# Editing a minibinder against an SLH domain-containing protein

The target is an SLH domain-containing protein from Tissierella pigra, possibly a single domain of it. The site spans helices, strands and their neighboring loops, and the binder has 92 residues. Every structure and binding effect described here is a computational prediction, not a measurement.

Target sequence: MKGEREMDKIKCMKKVIEVMLDGKEPKYLDFEEYIPETQDFAQLLYEMQENGYIKGFDFARAKGKPSIPFIDKDAKVTDLGIKFYKN

Starting binder: GTLTVELEFNGKTYTAELDEDDFATIAIENGRIFIAVDGDEVHAVLVQDKDEYLLRAAKFRKEGDNLVADAELKKYDDPDEVIPVTLTLKRQ

The two are predicted to dock like this:
């Protein structure tokens, strides 16, 4: 299960990038099958943004932990994110 | 004591305990509501059927012994579609 979840994490990150490259906002519902709660989805997006793959996300926090993601207006995939997606 | 959140949503009242992260998940018909409390601020996401809604940055006010927030869940891709909610934060 953990090994499969780690493969699903990479697939989820690439799906986030794919959705954004299509000009759409990634939503928790798109990942509900793989990601148990919005807090887990927020952690994924936070990590992707910290790694420099995406930008433009903000996060509601619960005791400092990113827990609900949202986009104000200008979410974008970076050049590094595109490179990650193609590899 | 523990903190509980009471949600009034579509004429029904739901109650859940906030976990150690001040986060709660509430089961509803054909979906779930996720709630994150940060001091006097609350955010939420509703997923129901094939729709997703966001409640962003509602503030609690004191009403008697309760903390109460009135807000709207706004649908992704159609933000004119809103669902009003009331959240009440109680200490048990």

Each round edits the working design, the best so far, and is compared with it. Edited residues belong to the binder, and the partners they touch belong to the target.

## The binder's sheet and flanking loops

Round 1 makes V42A/R56K. V42 has no steady contact, while R56 lies against target F70 and forms a salt bridge with D72. What the pair produces is weaker predicted binding. K56 keeps those partners and A42 touches nothing steadily, so the edited positions offer no explanation. Elsewhere, binder A36 loses target I68 and binder H43 loses F70.

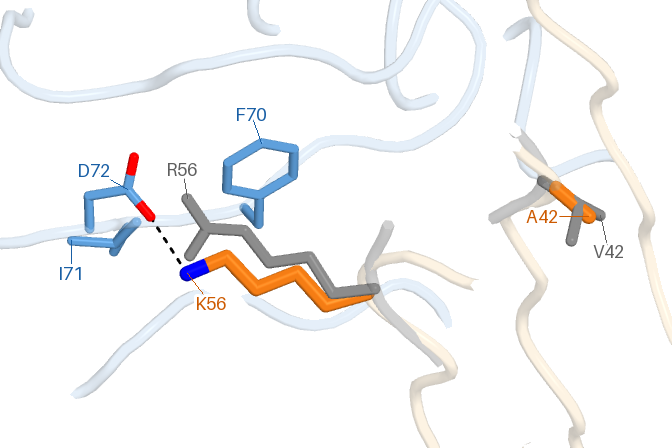
R56K and V42A with target F70, I71 and D72, showing old side chains in gray, new ones in orange and target residues in blue. In every panel, a dashed line is a polar contact in that particular model; only those that persist from model to model count as bonds in the text.

Round 2 makes F23I/R56Y/D77R. F23 rests on target E37, Q39 and S67, R56 meets F70 and D72, and D77 pairs with K27. The substitutions greatly reduce predicted affinity. No reliable bound arrangement emerges, so the loss cannot be traced to particular contacts or to one edit.

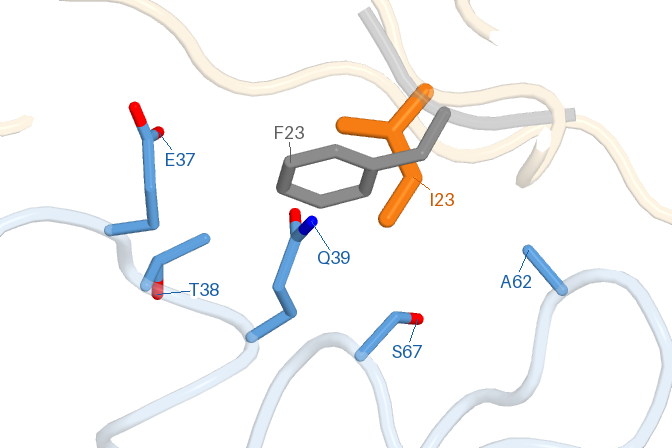
F23I with target E37, T38, Q39, A62 and S67.

Round 3 makes V45L, where the valine sits in strand 5 against target T38 and I68. In this binder, the edit impairs modelled binding. Leucine keeps I68 and trades T38 for Y28, while binder T25 and F34 lose target E37. The longer side chain may shift how the sheet sits.

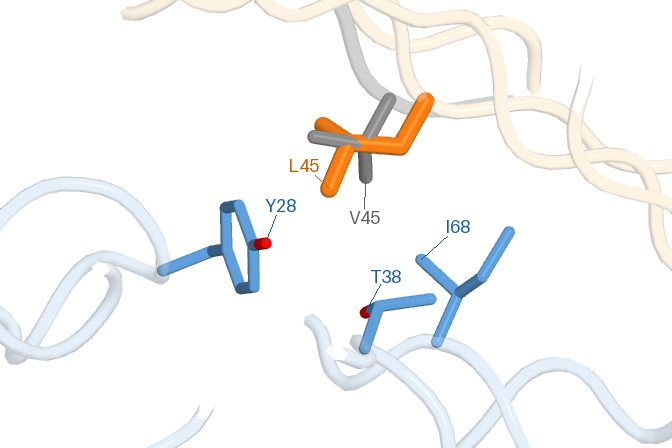
V45L with target Y28, T38 and I68.

Round 4 makes E52F in strand 6. E52 lies along target K27, Y28 and L29 and hydrogen-bonds to the backbone of Y28 and L29. The result is much weaker predicted binding. Phenylalanine still touches Y28 and L29 but cannot make those bonds, which probably matter more than added hydrophobic surface.

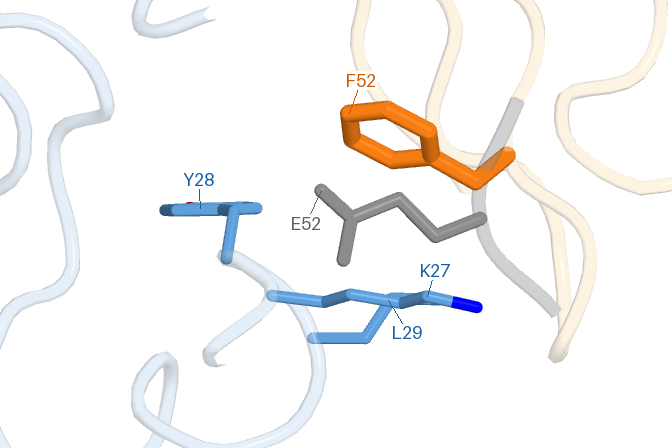
E52F with target K27, Y28 and L29.

Round 5 makes F34I/Y76F. F34, in strand 4, covers target Y28, E37 and T38, and loop residue Y76 leans on E25 and K27. The substitutions sharply reduce computed affinity. I34 loses E37, F76 adds I71, and binder R32 no longer bonds to the backbone of target P36. Losing the broad ring at 34 may be costly, though the edits are not separated.

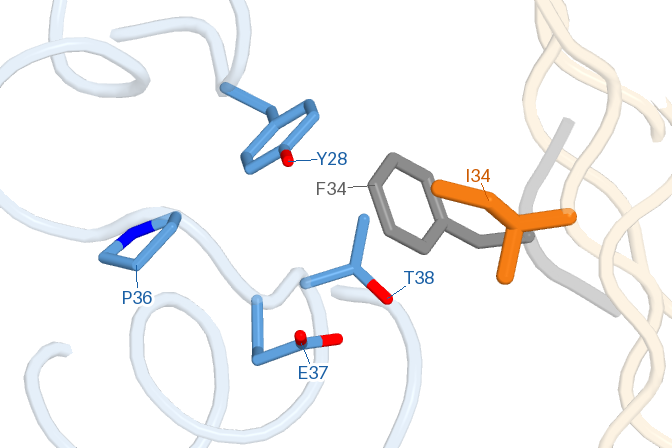
F34I with target Y28, P36, E37 and T38.

Round 6 makes E20R, in a loop where E20 has a backbone hydrogen bond to target K63. Introducing it impairs predicted binding. R20 only grazes K63, and binder R56 switches from target D72 to D58. A positive charge may be unwelcome near the lysine.

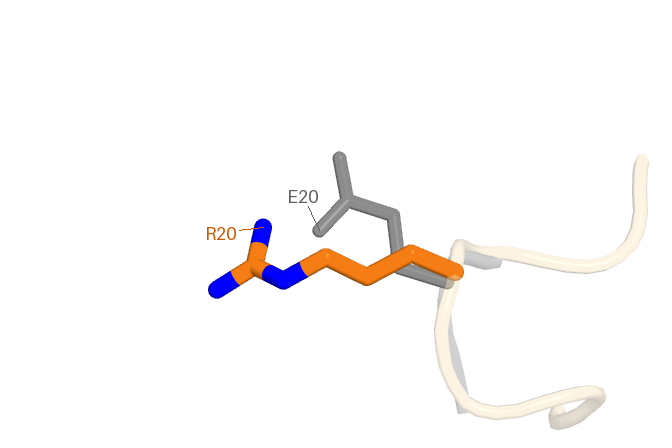
E20R, with no target residue close enough to be drawn.

## The middle of the sheet

Round 7 makes H43S/V45L/D51S. H43 contacts target A60 and F70, V45 contacts T38 and I68, and D51 brushes L29. What these edits produce is tighter predicted binding, and all three enter the working design. S43 lightly touches A60 and I68, L45 lies on Y28 and I68, and S51 still brushes L29. Binder R32 moves its salt bridge from target E32 to E37. Since V45L alone fared worse, the context matters: perhaps the small serine at 43 lets the sheet accommodate leucine, though D51S may also contribute.

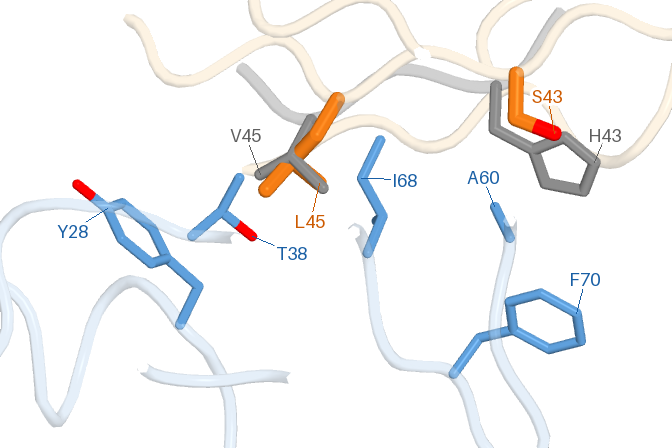
V45L and H43S with target Y28, T38, A60, I68 and F70.

Round 8 makes R32F/F34E/L45M. R32 bonds to target Y28, E37 and the P36 backbone, F34 covers Y28 and T38, and L45 meets Y28 and I68. The substitutions greatly reduce modelled affinity. F32 retains only packing against Y28, E34 hydrogen-bonds to T38 but leaves Y28, and M45 trades Y28 for T38. Lost polar bonds and poorer coverage of the tyrosine are both plausible causes.

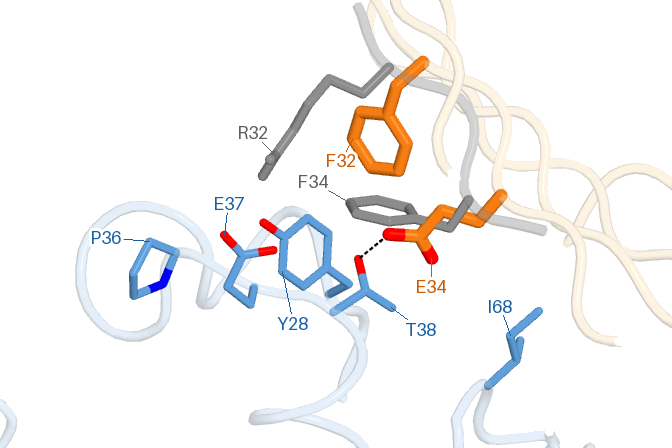
F34E and R32F with target Y28, P36, E37, T38 and I68.

Round 9 makes D38S/L45E/E52L. D38 touches target R61 and bonds to the G64 backbone, L45 meets Y28 and I68, and E52 holds the backbone of Y28 and L29. Together they severely impair predicted binding. S38 hardly reaches R61, E45 bonds to T38 beside I68, and L52 has no steady partner. A charge against a hydrophobic residue and the missing backbone bonds probably both count.

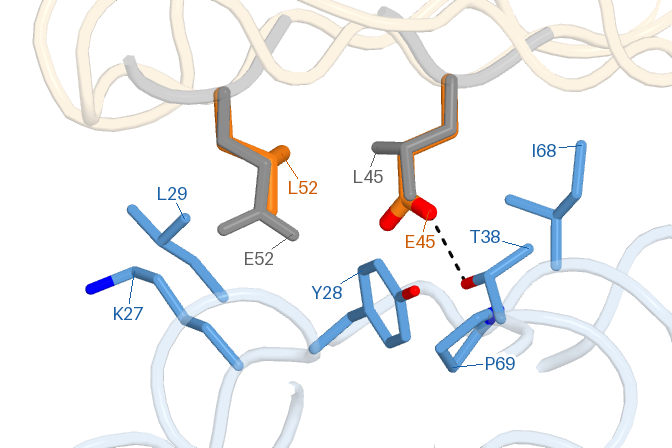
L45E and E52L with target K27, Y28, L29, T38, I68 and P69.

## The rim of the interface

Round 10 makes D22E/V47I/L54A. D22 touches target K63, V47 touches Y28, and L54 touches F70. What follows is weaker computed binding. Each new residue keeps its partner, leaving the cause unclear, although alanine offers F70 less surface and binder E20 loses its bond to K63.

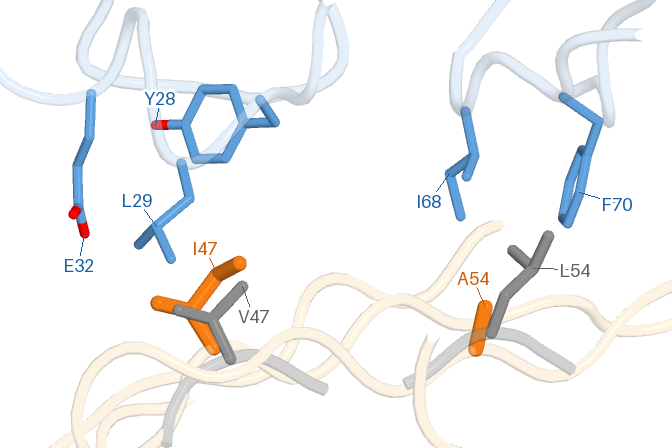
V47I and L54A with target Y28, L29, E32, I68 and F70.

Round 11 makes F23D in strand 3, where the ring now spans target T38, Q39, A62 and S67. The substitution reduces predicted affinity. D23 keeps only S67, through a hydrogen bond, which apparently cannot replace the broad packing.

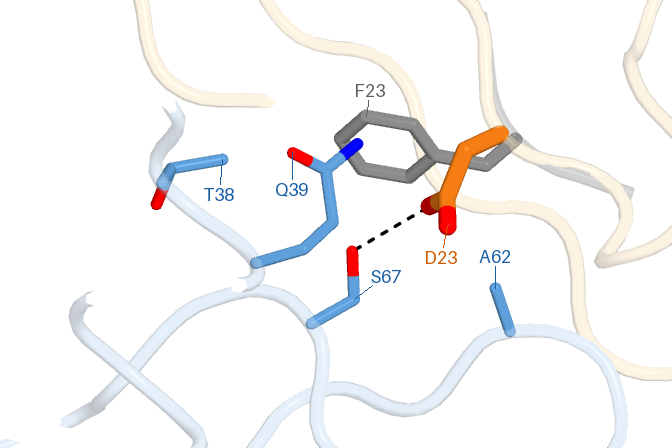
F23D with target T38, Q39, A62 and S67.

Round 12 makes D21V/Y76D. D21 forms a salt bridge with target K65, while Y76 lies on E25 and K27 and hydrogen-bonds to E25. In this binder, the pair impairs modelled binding. V21 loses the bridge and only skims the target. D76 pairs with K27, but it and binder D77 sit close to target E25, so repulsion may offset that gain.

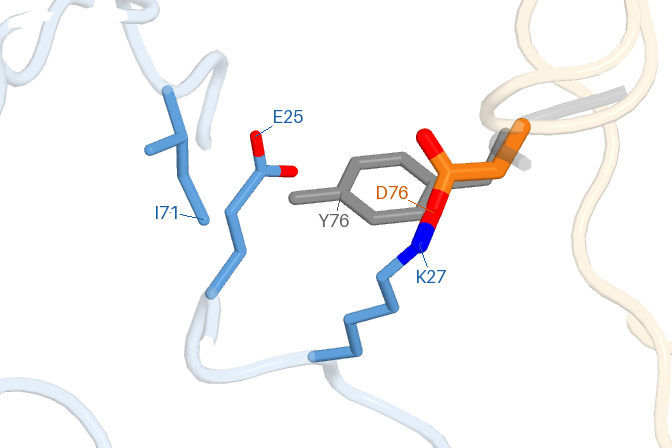
Y76D with target E25, K27 and I71.

Round 13 makes D21E/E52D/R56K. D21 pairs with target K65, E52 bonds to the backbone of Y28 and L29, and R56 meets F70 and D72. What the edits produce is weaker predicted binding. E21 keeps its bridge, K56 keeps only F70, and D52 merely touches L29. Aspartate has the same charge as glutamate but seems too short to reach the backbone.

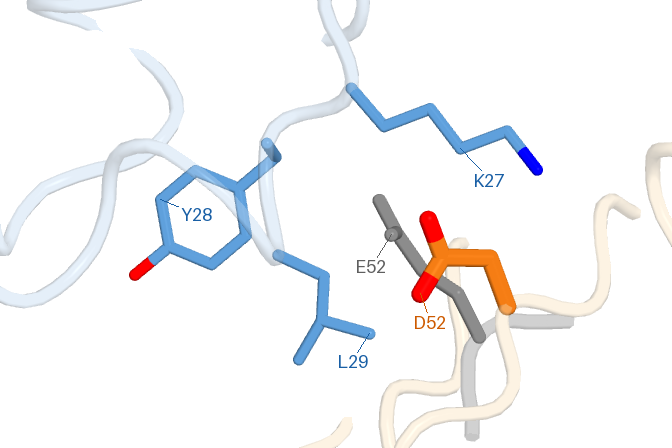
E52D with target K27, Y28 and L29.

## Facing the target's strands

Round 14 makes A36V in strand 4, where alanine touches only target A62. The substitution enhances predicted affinity and is carried forward. Valine contacts A60, R61, A62 and I68, suggesting that its extra methyl groups fill space left open by alanine. Binder D22 also gains a salt bridge with target K63.

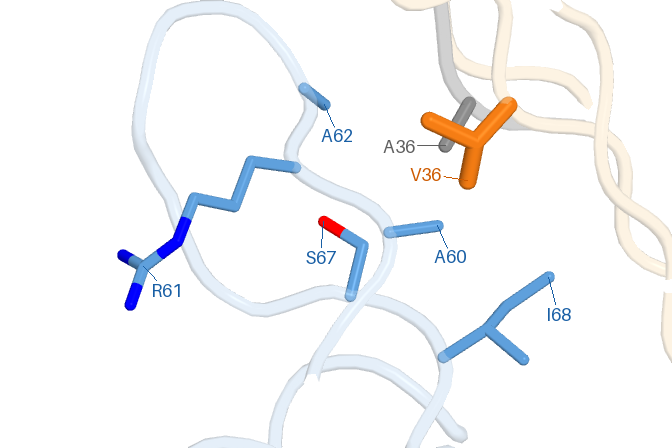
A36V with target A60, R61, A62, S67 and I68.

Round 15 makes D22G/L54K. D22 pairs with target K63, and L54 lies against F70. Introducing the pair improves computed binding, and both join the working design. K54 keeps F70 while adding a salt bridge to E25 and a hydrogen bond to the P69 backbone. G22 gives up its bridge, but binder D21 gains a backbone-to-backbone bond with K63, and binder R56 pairs with target D58. Lysine's hydrocarbon stem and charged tip seem well matched here, and glycine may let the adjoining loop settle. Neither edit is tested alone.

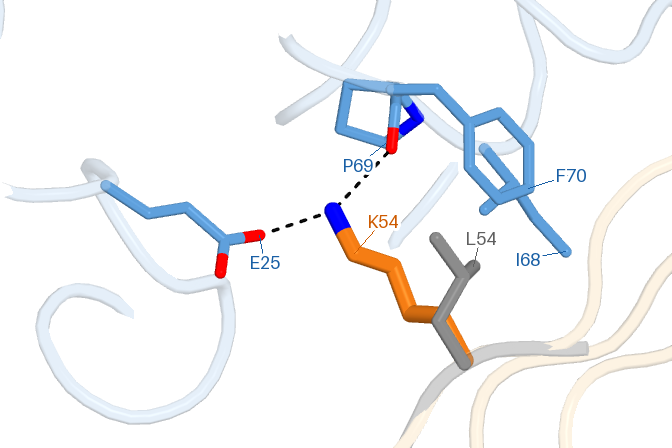
L54K with target E25, I68, P69 and F70.

Round 16 makes R56Q, where arginine contacts target F70 and pairs with D58. Predicted binding is essentially unaltered, and the working design keeps R56. Glutamine stays on F70 and hydrogen-bonds to D58, so a neutral polar group appears sufficient in this setting.

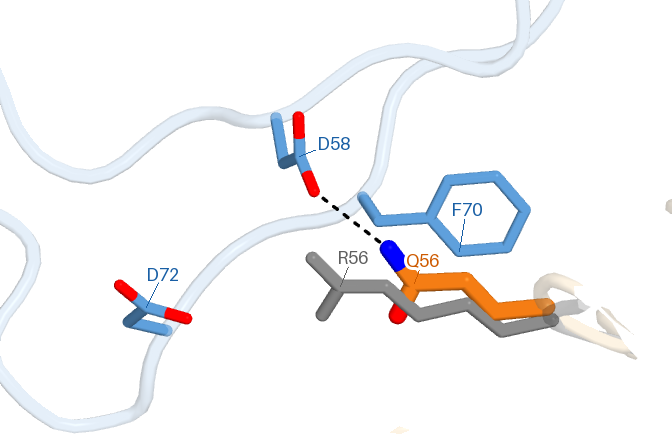
R56Q with target D58, F70 and D72.

## What the target wants

The best design carries D22G/A36V/H43S/V45L/D51S/L54K. It has a confidently modelled interface and is predicted to bind far better than the start.

Final binder: GTLTVELEFNGKTYTAELDEDGFATIAIENGRIFIVVDGDEVSALLVQDKSEYKLRAAKFRKEGDNLVADAELKKYDDPDEVIPVTLTLKRQ

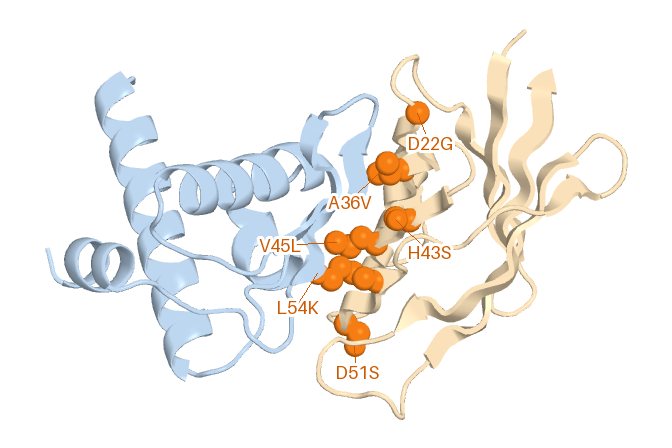
The final complex, with the target in pale blue, the binder in pale orange and side chains that differ from the start as orange spheres.

The predictions favor a hydrophobic sheet face over target Y28, T38, A62 and I68, supplied by binder F23, F34, V36, L45 and V47. Single edits support valine over alanine at 36 and phenylalanine over aspartate at 23. Leucine at 45 is favored only alongside the serines at 43 and 51.

Around that face, they favor polar side chains with enough reach. Binder E52 holds the backbone of target Y28 and L29, and every design replacing it fares worse. Binder R32 meets target P36 and E37, and binder K54 links target E25, P69 and F70. Binder position 56 accepts arginine or glutamine beside target D58 and F70, while binder D21 and Y76 cover the edges at target K63 and E25.

The predictions argue against acids on the hydrophobic face, a hydrophobic or shortened residue at 52, arginine at 20, and added negative charge near target E25. Several of these cautions rest on combined edits and are correspondingly less certain.